Tuning a minibinder against a DUF2783 domain-containing protein

Our starting design is a 77-residue minibinder that lays its first helix along a DUF2783 domain-containing protein from Betaproteobacteria, with some support from its second helix. Every structure and binding outcome here is computed, not measured.

The target: MPLILDPNFHDPNRKAQHDYDCGDEFFEMLCEAHRDLSDEQAAAFDARLILVLANHVGDLSLLREAMRVASEAAR

The starting binder: SSEEDEKEARYLAITIKLLAIWRDFQYELVYNRYKKSKDPEERERLKNRMKELVEKYIKEKAELEKELAEVLKRMAQ

Predicted complex (target, then binder):
């Protein structure tokens, strides 16, 4: 199964399809999570969140591709 | 307090950085769908979505930068 790199956020409790606003809700949660964290705590939080999500994805071939995409964007 | 202002300035600075990354990623996702789409109506919708993302980012960034500037001004007193 290829890595999904087009819009994919959705809320199973809502009827809307192709709901890009759900991604903004995730981003808002992410920002709020950083509000009271030191730089060291923020780094730890980010790392753990990545690992939680990566574990849910589970497929190493997808994770390798995700790593490649993220590395290219960071440049 | 000065400590509270320092925390707020740091939060705003981080948020500005994260916002740029987030909006750039959203734009990339929409653009990838646009490249694959052969439906004229979907392509028009996706083009409008990309315009909305850019406009939203410009507005959000300006608002956050204004807030940061106000905090930094208070701290310089």
């Amino acid at each position: 199964m290829p890595l999904i790199l087009d819009p994919n956020f959705h809320d199973p409790n809502r009827k809307a399809q192709h709901d890009y606003d759900c991604g903004d809700e995730f981003f808002e949660m992410l920002c709020e999570a950083h509000r009271d964290l030191s730089d060291e705590q923020a780094a730890a939080f980010d790392a753990r969140l990545i690992l939680v999500l990566a574990n849910h994805v589970g497929d190493l071939s997808l994770l390798r591709e995700a790593m490649r995409v993220a590395s290219e964007a960071a440049r | 307090s000065s400590e509270e202002d320092e925390k707020e300035a740091r939060y705003l600075a981080i948020t500005i950085k994260l916002l740029a990354i987030w909006r750039d990623f959203q734009y990339e996702l929409v653009y990838n769908r646009y490249k694959k789409s052969k439906d004229p109506e979907e392509r028009e919708r996706l083009k409008n979505r990309m315009k909305e993302l850019v406009e939203k980012y410009i507005k959000e960034k300006a608002e956050l930068e204004k807030e940061l500037a106000e905090v930094l001004k208070r701290m310089a007193q």

At the centre, binder Leu18, Leu19 and Trp22 gather around target Phe27, while binder Trp22, Arg23, Gln26 and Lys56 make polar contacts with target Asp24. Toward one end, binder Glu8 and Tyr11 meet target Arg35. Toward the other, binder Leu29, Asn32, Arg33 and Lys36 line a target loop formed by Leu5, Asp6 and Pro7. Each mutant is made from the best binder so far, which we call the baseline, and is compared with it.

Binder Ile14, on the first helix, only grazes target Asp39. If p.Ile14Arg were built, would it beat the baseline? Most likely yes, by the prediction, and it becomes the new baseline. The arginine forms a salt bridge with target Asp39, hydrogen-bonds to the backbone of target His34 and Leu37, and rests against target His34 and Ala42. Elsewhere, binder Tyr11, Glu42 and Arg45 gain contacts with target His34, Tyr20 and His18, respectively. A long, positive side chain probably suits this spot because it can reach the target surface beside an acidic residue.

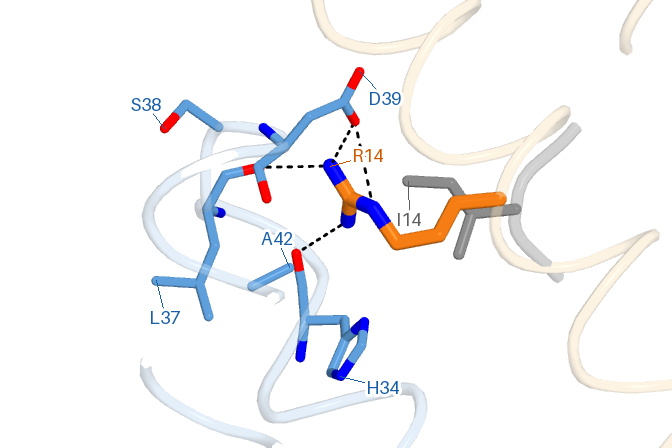
The p.Ile14Arg edit, with the old side chain in gray, the new one in orange, and target His34, Leu37, Ser38, Asp39 and Ala42 in blue. These views use one predicted model apiece and draw its polar contacts as dashes; the text follows the consensus of the predictions, so the two can differ.

A turn along the helix, binder Leu18 leans on target Phe27. What does p.Leu18Met mean for binding? Predicted binding is unaltered, so the baseline stays. Methionine reaches target Leu30, Cys31 and His34 as well as Phe27, but touching more residues does not by itself make a better design.

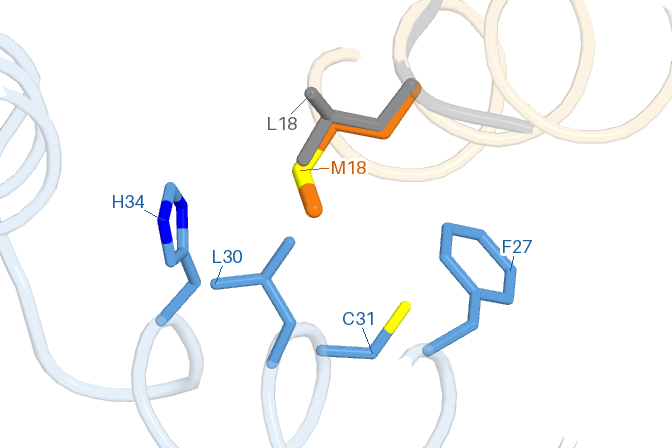
The p.Leu18Met edit beside target Phe27, Leu30, Cys31 and His34.

Binder Thr15 just brushes target Cys31, and binder Leu18 still lies against target Phe27. Does p.Thr15Val + p.Leu18Met leave binding unchanged? No, predicted binding goes up, and both edits join the baseline. Val15 settles against target Cys31, and Met18 again spreads across the target helix. Since the methionine alone made no difference, the valine seems responsible, whether by itself or in partnership with it. Trading a hydroxyl for a methyl group plausibly suits the largely nonpolar cysteine.

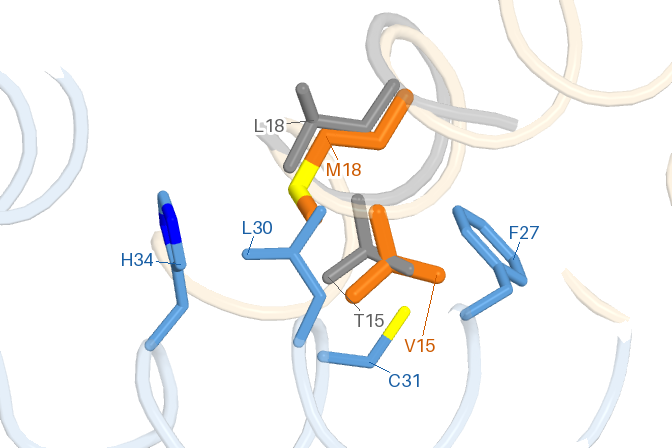
The p.Thr15Val + p.Leu18Met edits with target Phe27, Leu30, Cys31 and His34.

Binder Gln26, near the centre of the interface, hydrogen-bonds to target Asp21 and Asp24. Is p.Gln26Met predicted to strengthen or weaken binding? Neither; it stays about the same, and we keep the glutamine. Methionine gives up those bonds and lies against target Phe9 and Tyr20, so the new nonpolar contact may roughly repay the loss.

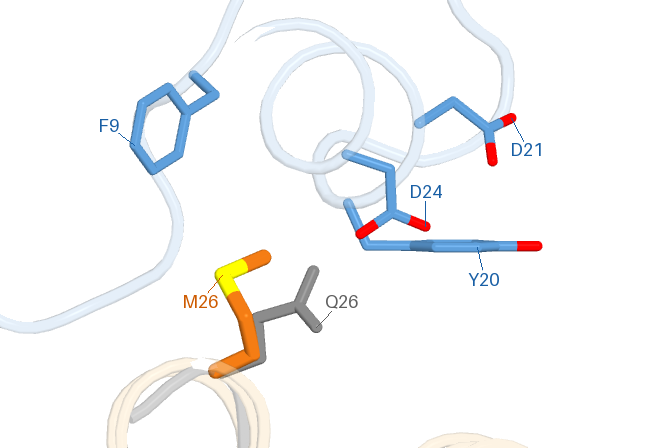
The p.Gln26Met edit among target Phe9, Tyr20, Asp21 and Asp24.

Binder Leu29 nestles against the target loop at Leu5, Asp6 and Pro7. Would p.Leu29Glu outdo the baseline? Probably not; it is predicted to fall far short, and is dropped. Glutamate puts a negative charge close to target Asp6. Binder Asn32 also loses its hydrogen bond to the backbone of target Leu5, and binder Lys36 its salt bridge with target Asp6. Repulsion, together with lost hydrophobic packing, likely loosens this end of the interface.

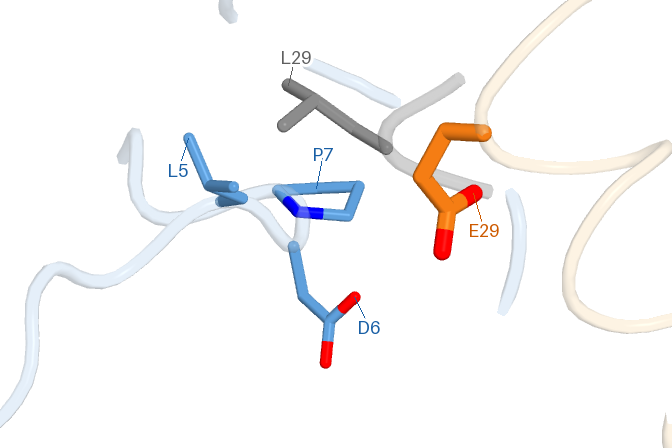
The p.Leu29Glu edit facing target Leu5, Asp6 and Pro7.

Next door, binder Val30 makes only glancing contact with target Pro7. What follows from p.Val30Ala? Modelled binding is essentially unaltered, and the baseline stands. Alanine skims the same proline, which suggests that valine's extra bulk does little here.

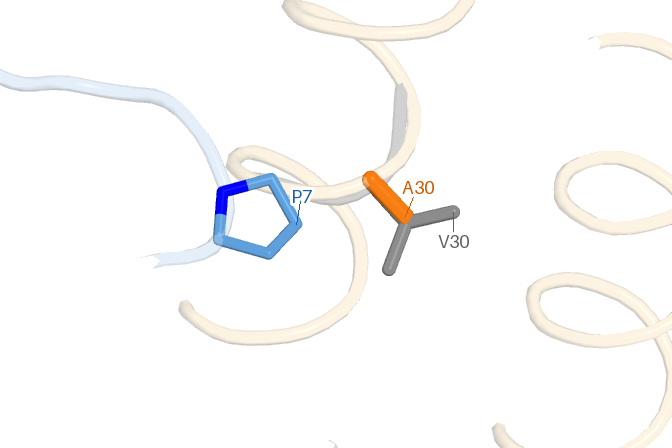
The p.Val30Ala edit near target Pro7.

Binder Asn32 hydrogen-bonds to the backbone of target Leu5, while binder Glu52, on the second helix, has no lasting contact with the target. Does p.Asn32His + p.Glu52Ala leave binding unchanged? Yes, about unchanged in the prediction, and neither edit is kept. His32 rests on target Leu5 and hydrogen-bonds to target Asp6, Ala52 finds no partner, and binder Arg33 loses its salt bridge with target Asp6. The gains and losses at the loop may cancel.

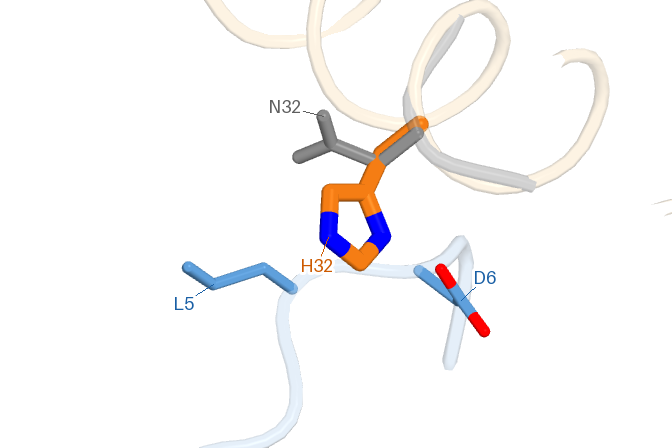
The p.Asn32His edit with target Leu5 and Asp6.

Return to binder Leu29, seated against target Leu5, Asp6 and Pro7. Should we expect p.Leu29Ile to strengthen or weaken binding? Neither; predicted binding holds about level, and leucine stays. Isoleucine meets the same residues, so the loop appears to accept either shape of this hydrophobic side chain.

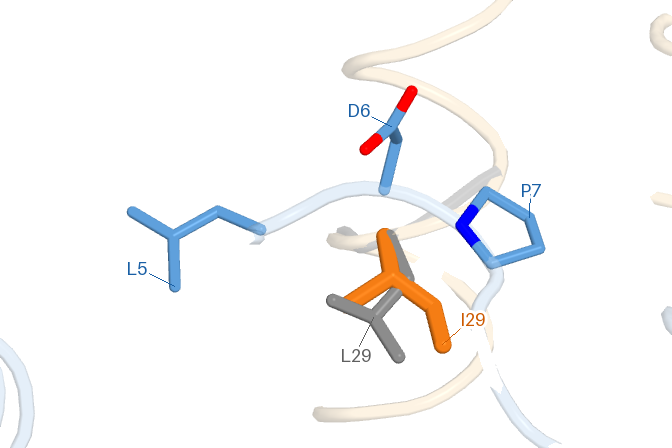
The p.Leu29Ile edit beside target Leu5, Asp6 and Pro7.

Binder Val15 sits against target Cys31, and binder Leu29 against the target loop. Would a mutant carrying p.Val15Glu + p.Leu29Ile beat the baseline? Probably not; its predicted binding is weaker, and it is set aside. Glu15 still touches target Cys31 and Ile29 keeps the loop contacts, so the contacts alone do not explain the drop. Because the isoleucine was harmless by itself, suspicion falls on the glutamate, whose charge may be costly to shield from water against the cysteine.

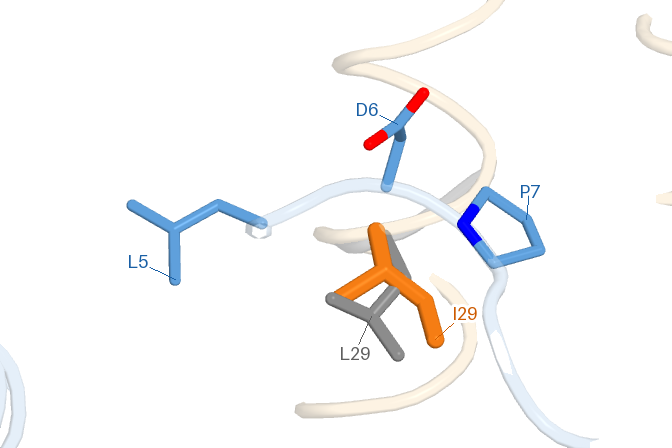
The p.Leu29Ile edit of this pair, with target Leu5, Asp6 and Pro7.

Binder Arg14 pairs with target Asp39, bonds to the backbone of target His34 and Leu37, and lies along target His34 and Ala42. What is the consequence of p.Arg14Lys? Computed binding is about the same, and arginine remains. Lysine retains only the packing against target His34. Arginine's particular bonds therefore seem dispensable, and the length and positive charge that the two share may matter more.

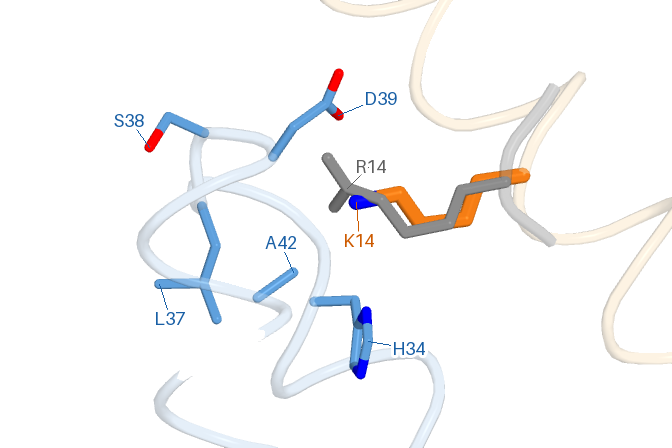
The p.Arg14Lys edit with target His34, Leu37, Ser38, Asp39 and Ala42.

A turn earlier, binder Arg10 lightly skirts target Leu37, Ser38 and Asp39. Does p.Arg10Lys leave binding where it is? Yes, as modelled, so the baseline is unchanged. Lysine makes no consistent contact with the target, and there was probably little to lose at this edge.

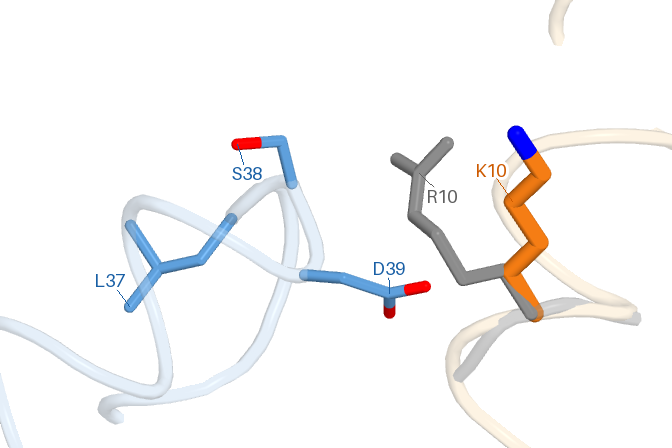
The p.Arg10Lys edit near target Leu37, Ser38 and Asp39.

Binder Leu29 covers target Leu5, Asp6 and Pro7, and binder Lys36 forms a salt bridge with that aspartate. Is p.Leu29Lys + p.Lys36Gln predicted to strengthen or weaken binding? To weaken it, so we keep neither edit. Lys29 still lies along the loop, but Gln36 has no stable partner, and binder Arg33 also loses its salt bridge with target Asp6. The cause could be the lost charge pairs, a charged residue in a hydrophobic seat, or both; this mutant cannot separate the edits.

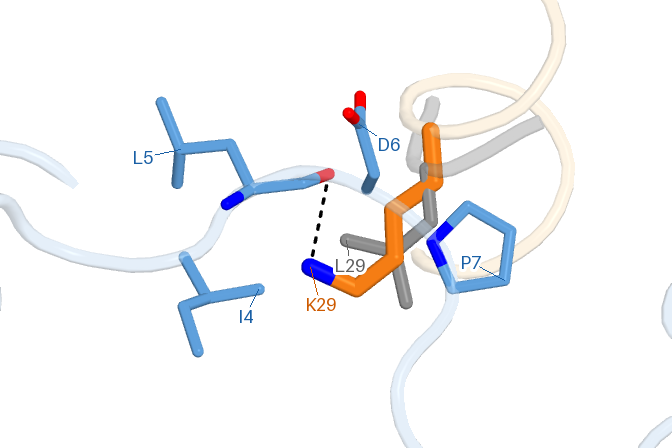
The p.Leu29Lys edit alongside target Ile4, Leu5, Asp6 and Pro7.

Binder Glu28, on the first helix, scarcely reaches target Leu5. If we made p.Glu28Met, would it bind better than the baseline? Most likely yes, the prediction says, and the edit is carried forward. Methionine also only grazes target Leu5, so the contacts do not explain the gain. One possibility is that removing a negative charge helps near the loop that carries target Asp6.

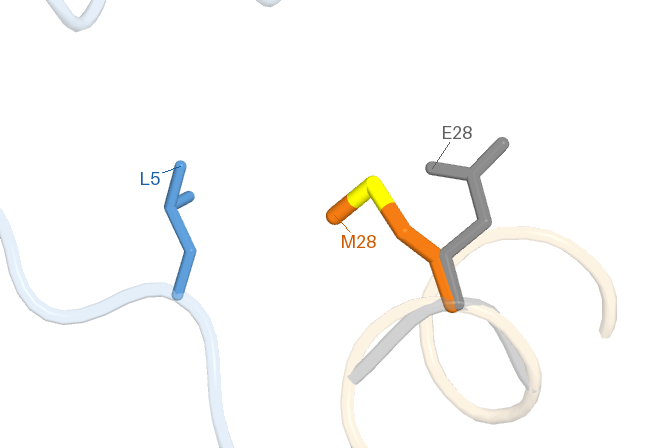
The p.Glu28Met edit near target Leu5.

On the second helix, binder Glu52 has no regular partner on the target. What does p.Glu52Ala do by itself? Predicted binding is unaltered, and the baseline holds. Alanine has no partner either, as we might expect of a position outside the interface.

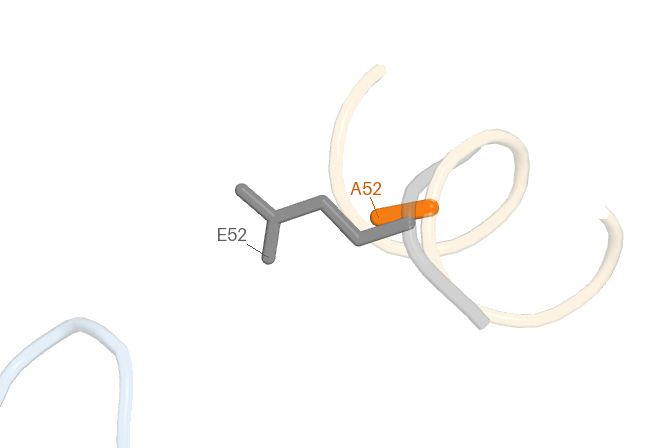
The p.Glu52Ala edit, with no target residue close enough to be drawn.

Binder Val30 still makes only faint contact with target Pro7. Does p.Val30Ile leave binding unchanged? Yes, computed binding is much the same, and valine stays. Isoleucine reaches target Cys22, binder Gln26 gains packing and a backbone hydrogen bond there, and binder Tyr11 bonds to the backbone of target Cys31. Why these additions bring no benefit is not clear from the contacts.

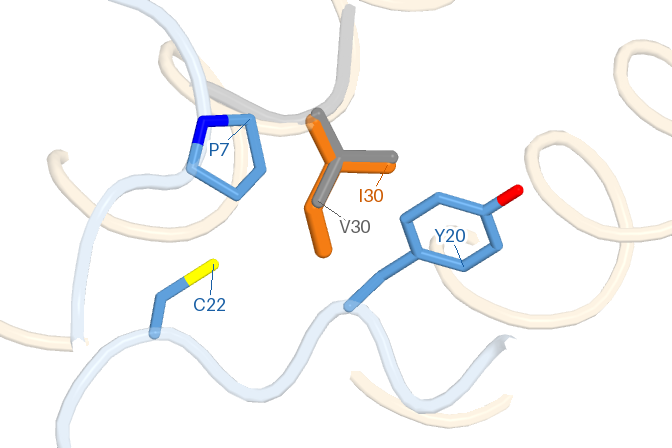
The p.Val30Ile edit with target Pro7, Tyr20 and Cys22.

Binder Met18 spans target Phe27, Leu30, Cys31 and His34. Will p.Met18Phe strengthen or weaken binding? It is predicted to weaken it, so methionine remains. Phenylalanine keeps target Phe27 and His34 but loses Leu30 and Cys31. Leucine also touched less than methionine, without penalty, so the likelier trouble is that a bulky, rigid ring fits this surface poorly.

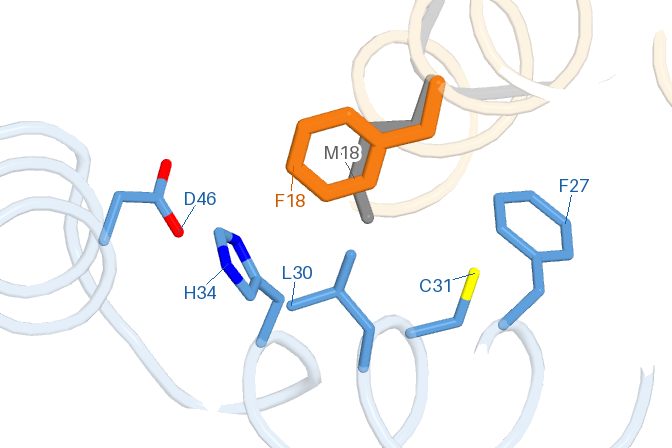
The p.Met18Phe edit among target Phe27, Leu30, Cys31, His34 and Asp46.

Binder Leu46, on the second helix, makes no persistent contact with the target. Would p.Leu46Met beat the baseline? Probably not; they are predicted to be even, and the edit is not kept. Methionine does not engage the target either. Binder Lys36 and Arg49 pick up packing against target Asp6 and Tyr20, respectively, apparently to little effect.

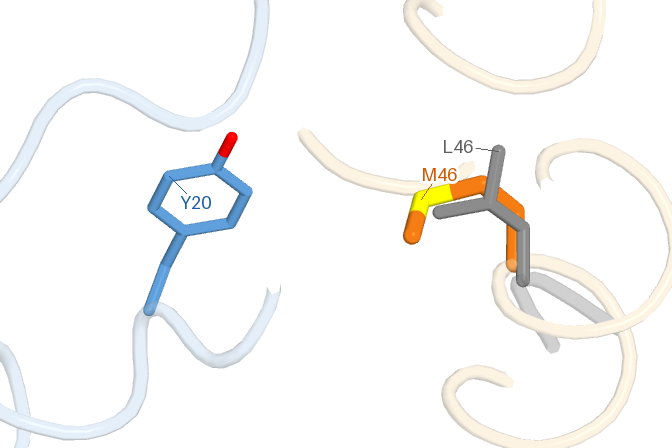
The p.Leu46Met edit with target Tyr20.

The best design overall is thus p.Ile14Arg + p.Thr15Val + p.Leu18Met + p.Glu28Met. It is predicted to bind far better than the starting design, and its interface is modelled with confidence.

Its sequence: SSEEDEKEARYLARVIKMLAIWRDFQYMLVYNRYKKSKDPEERERLKNRMKELVEKYIKEKAELEKELAEVLKRMAQ

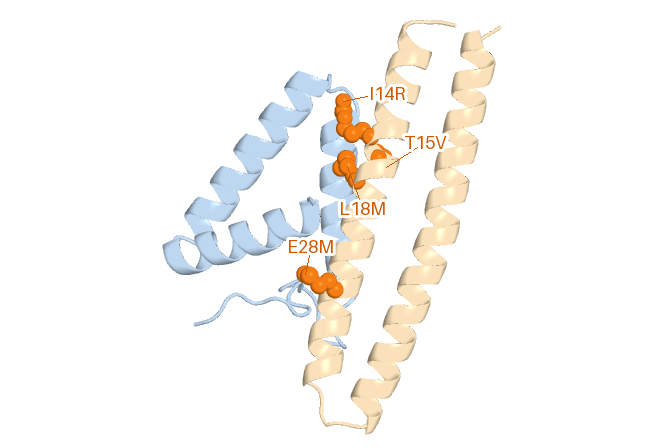
The whole final complex, with the target in pale blue, the binder in pale orange, and the side chains that differ from the start as orange spheres.

So what does this target want from a binder? The predictions favor a helix with a hydrophobic centre, where binder Met18, Leu19 and Trp22 surround target Phe27, and binder Trp22, Arg23, Gln26 and Lys56 offer polar partners to target Asp24. Of these, only positions 18 and 26 were varied, so the case for the others rests on their modelled contacts. Binder position 18 does best with methionine or leucine, and position 26 accepts glutamine or methionine.

On one flank, the predictions favor a long, positive side chain at binder position 14, near target His34 and Asp39, and a small nonpolar one at position 15, against target Cys31, at least alongside binder Met18. On the other, they favor leucine or isoleucine at binder position 29 against the target loop, methionine over glutamate at position 28, and probably a positive partner for target Asp6. The edits tried at binder positions 10, 30, 46 and 52 make little difference. What they disfavor is an aromatic ring at position 18, probably an acid at position 15, and above all a negative charge at position 29, next to target Asp6.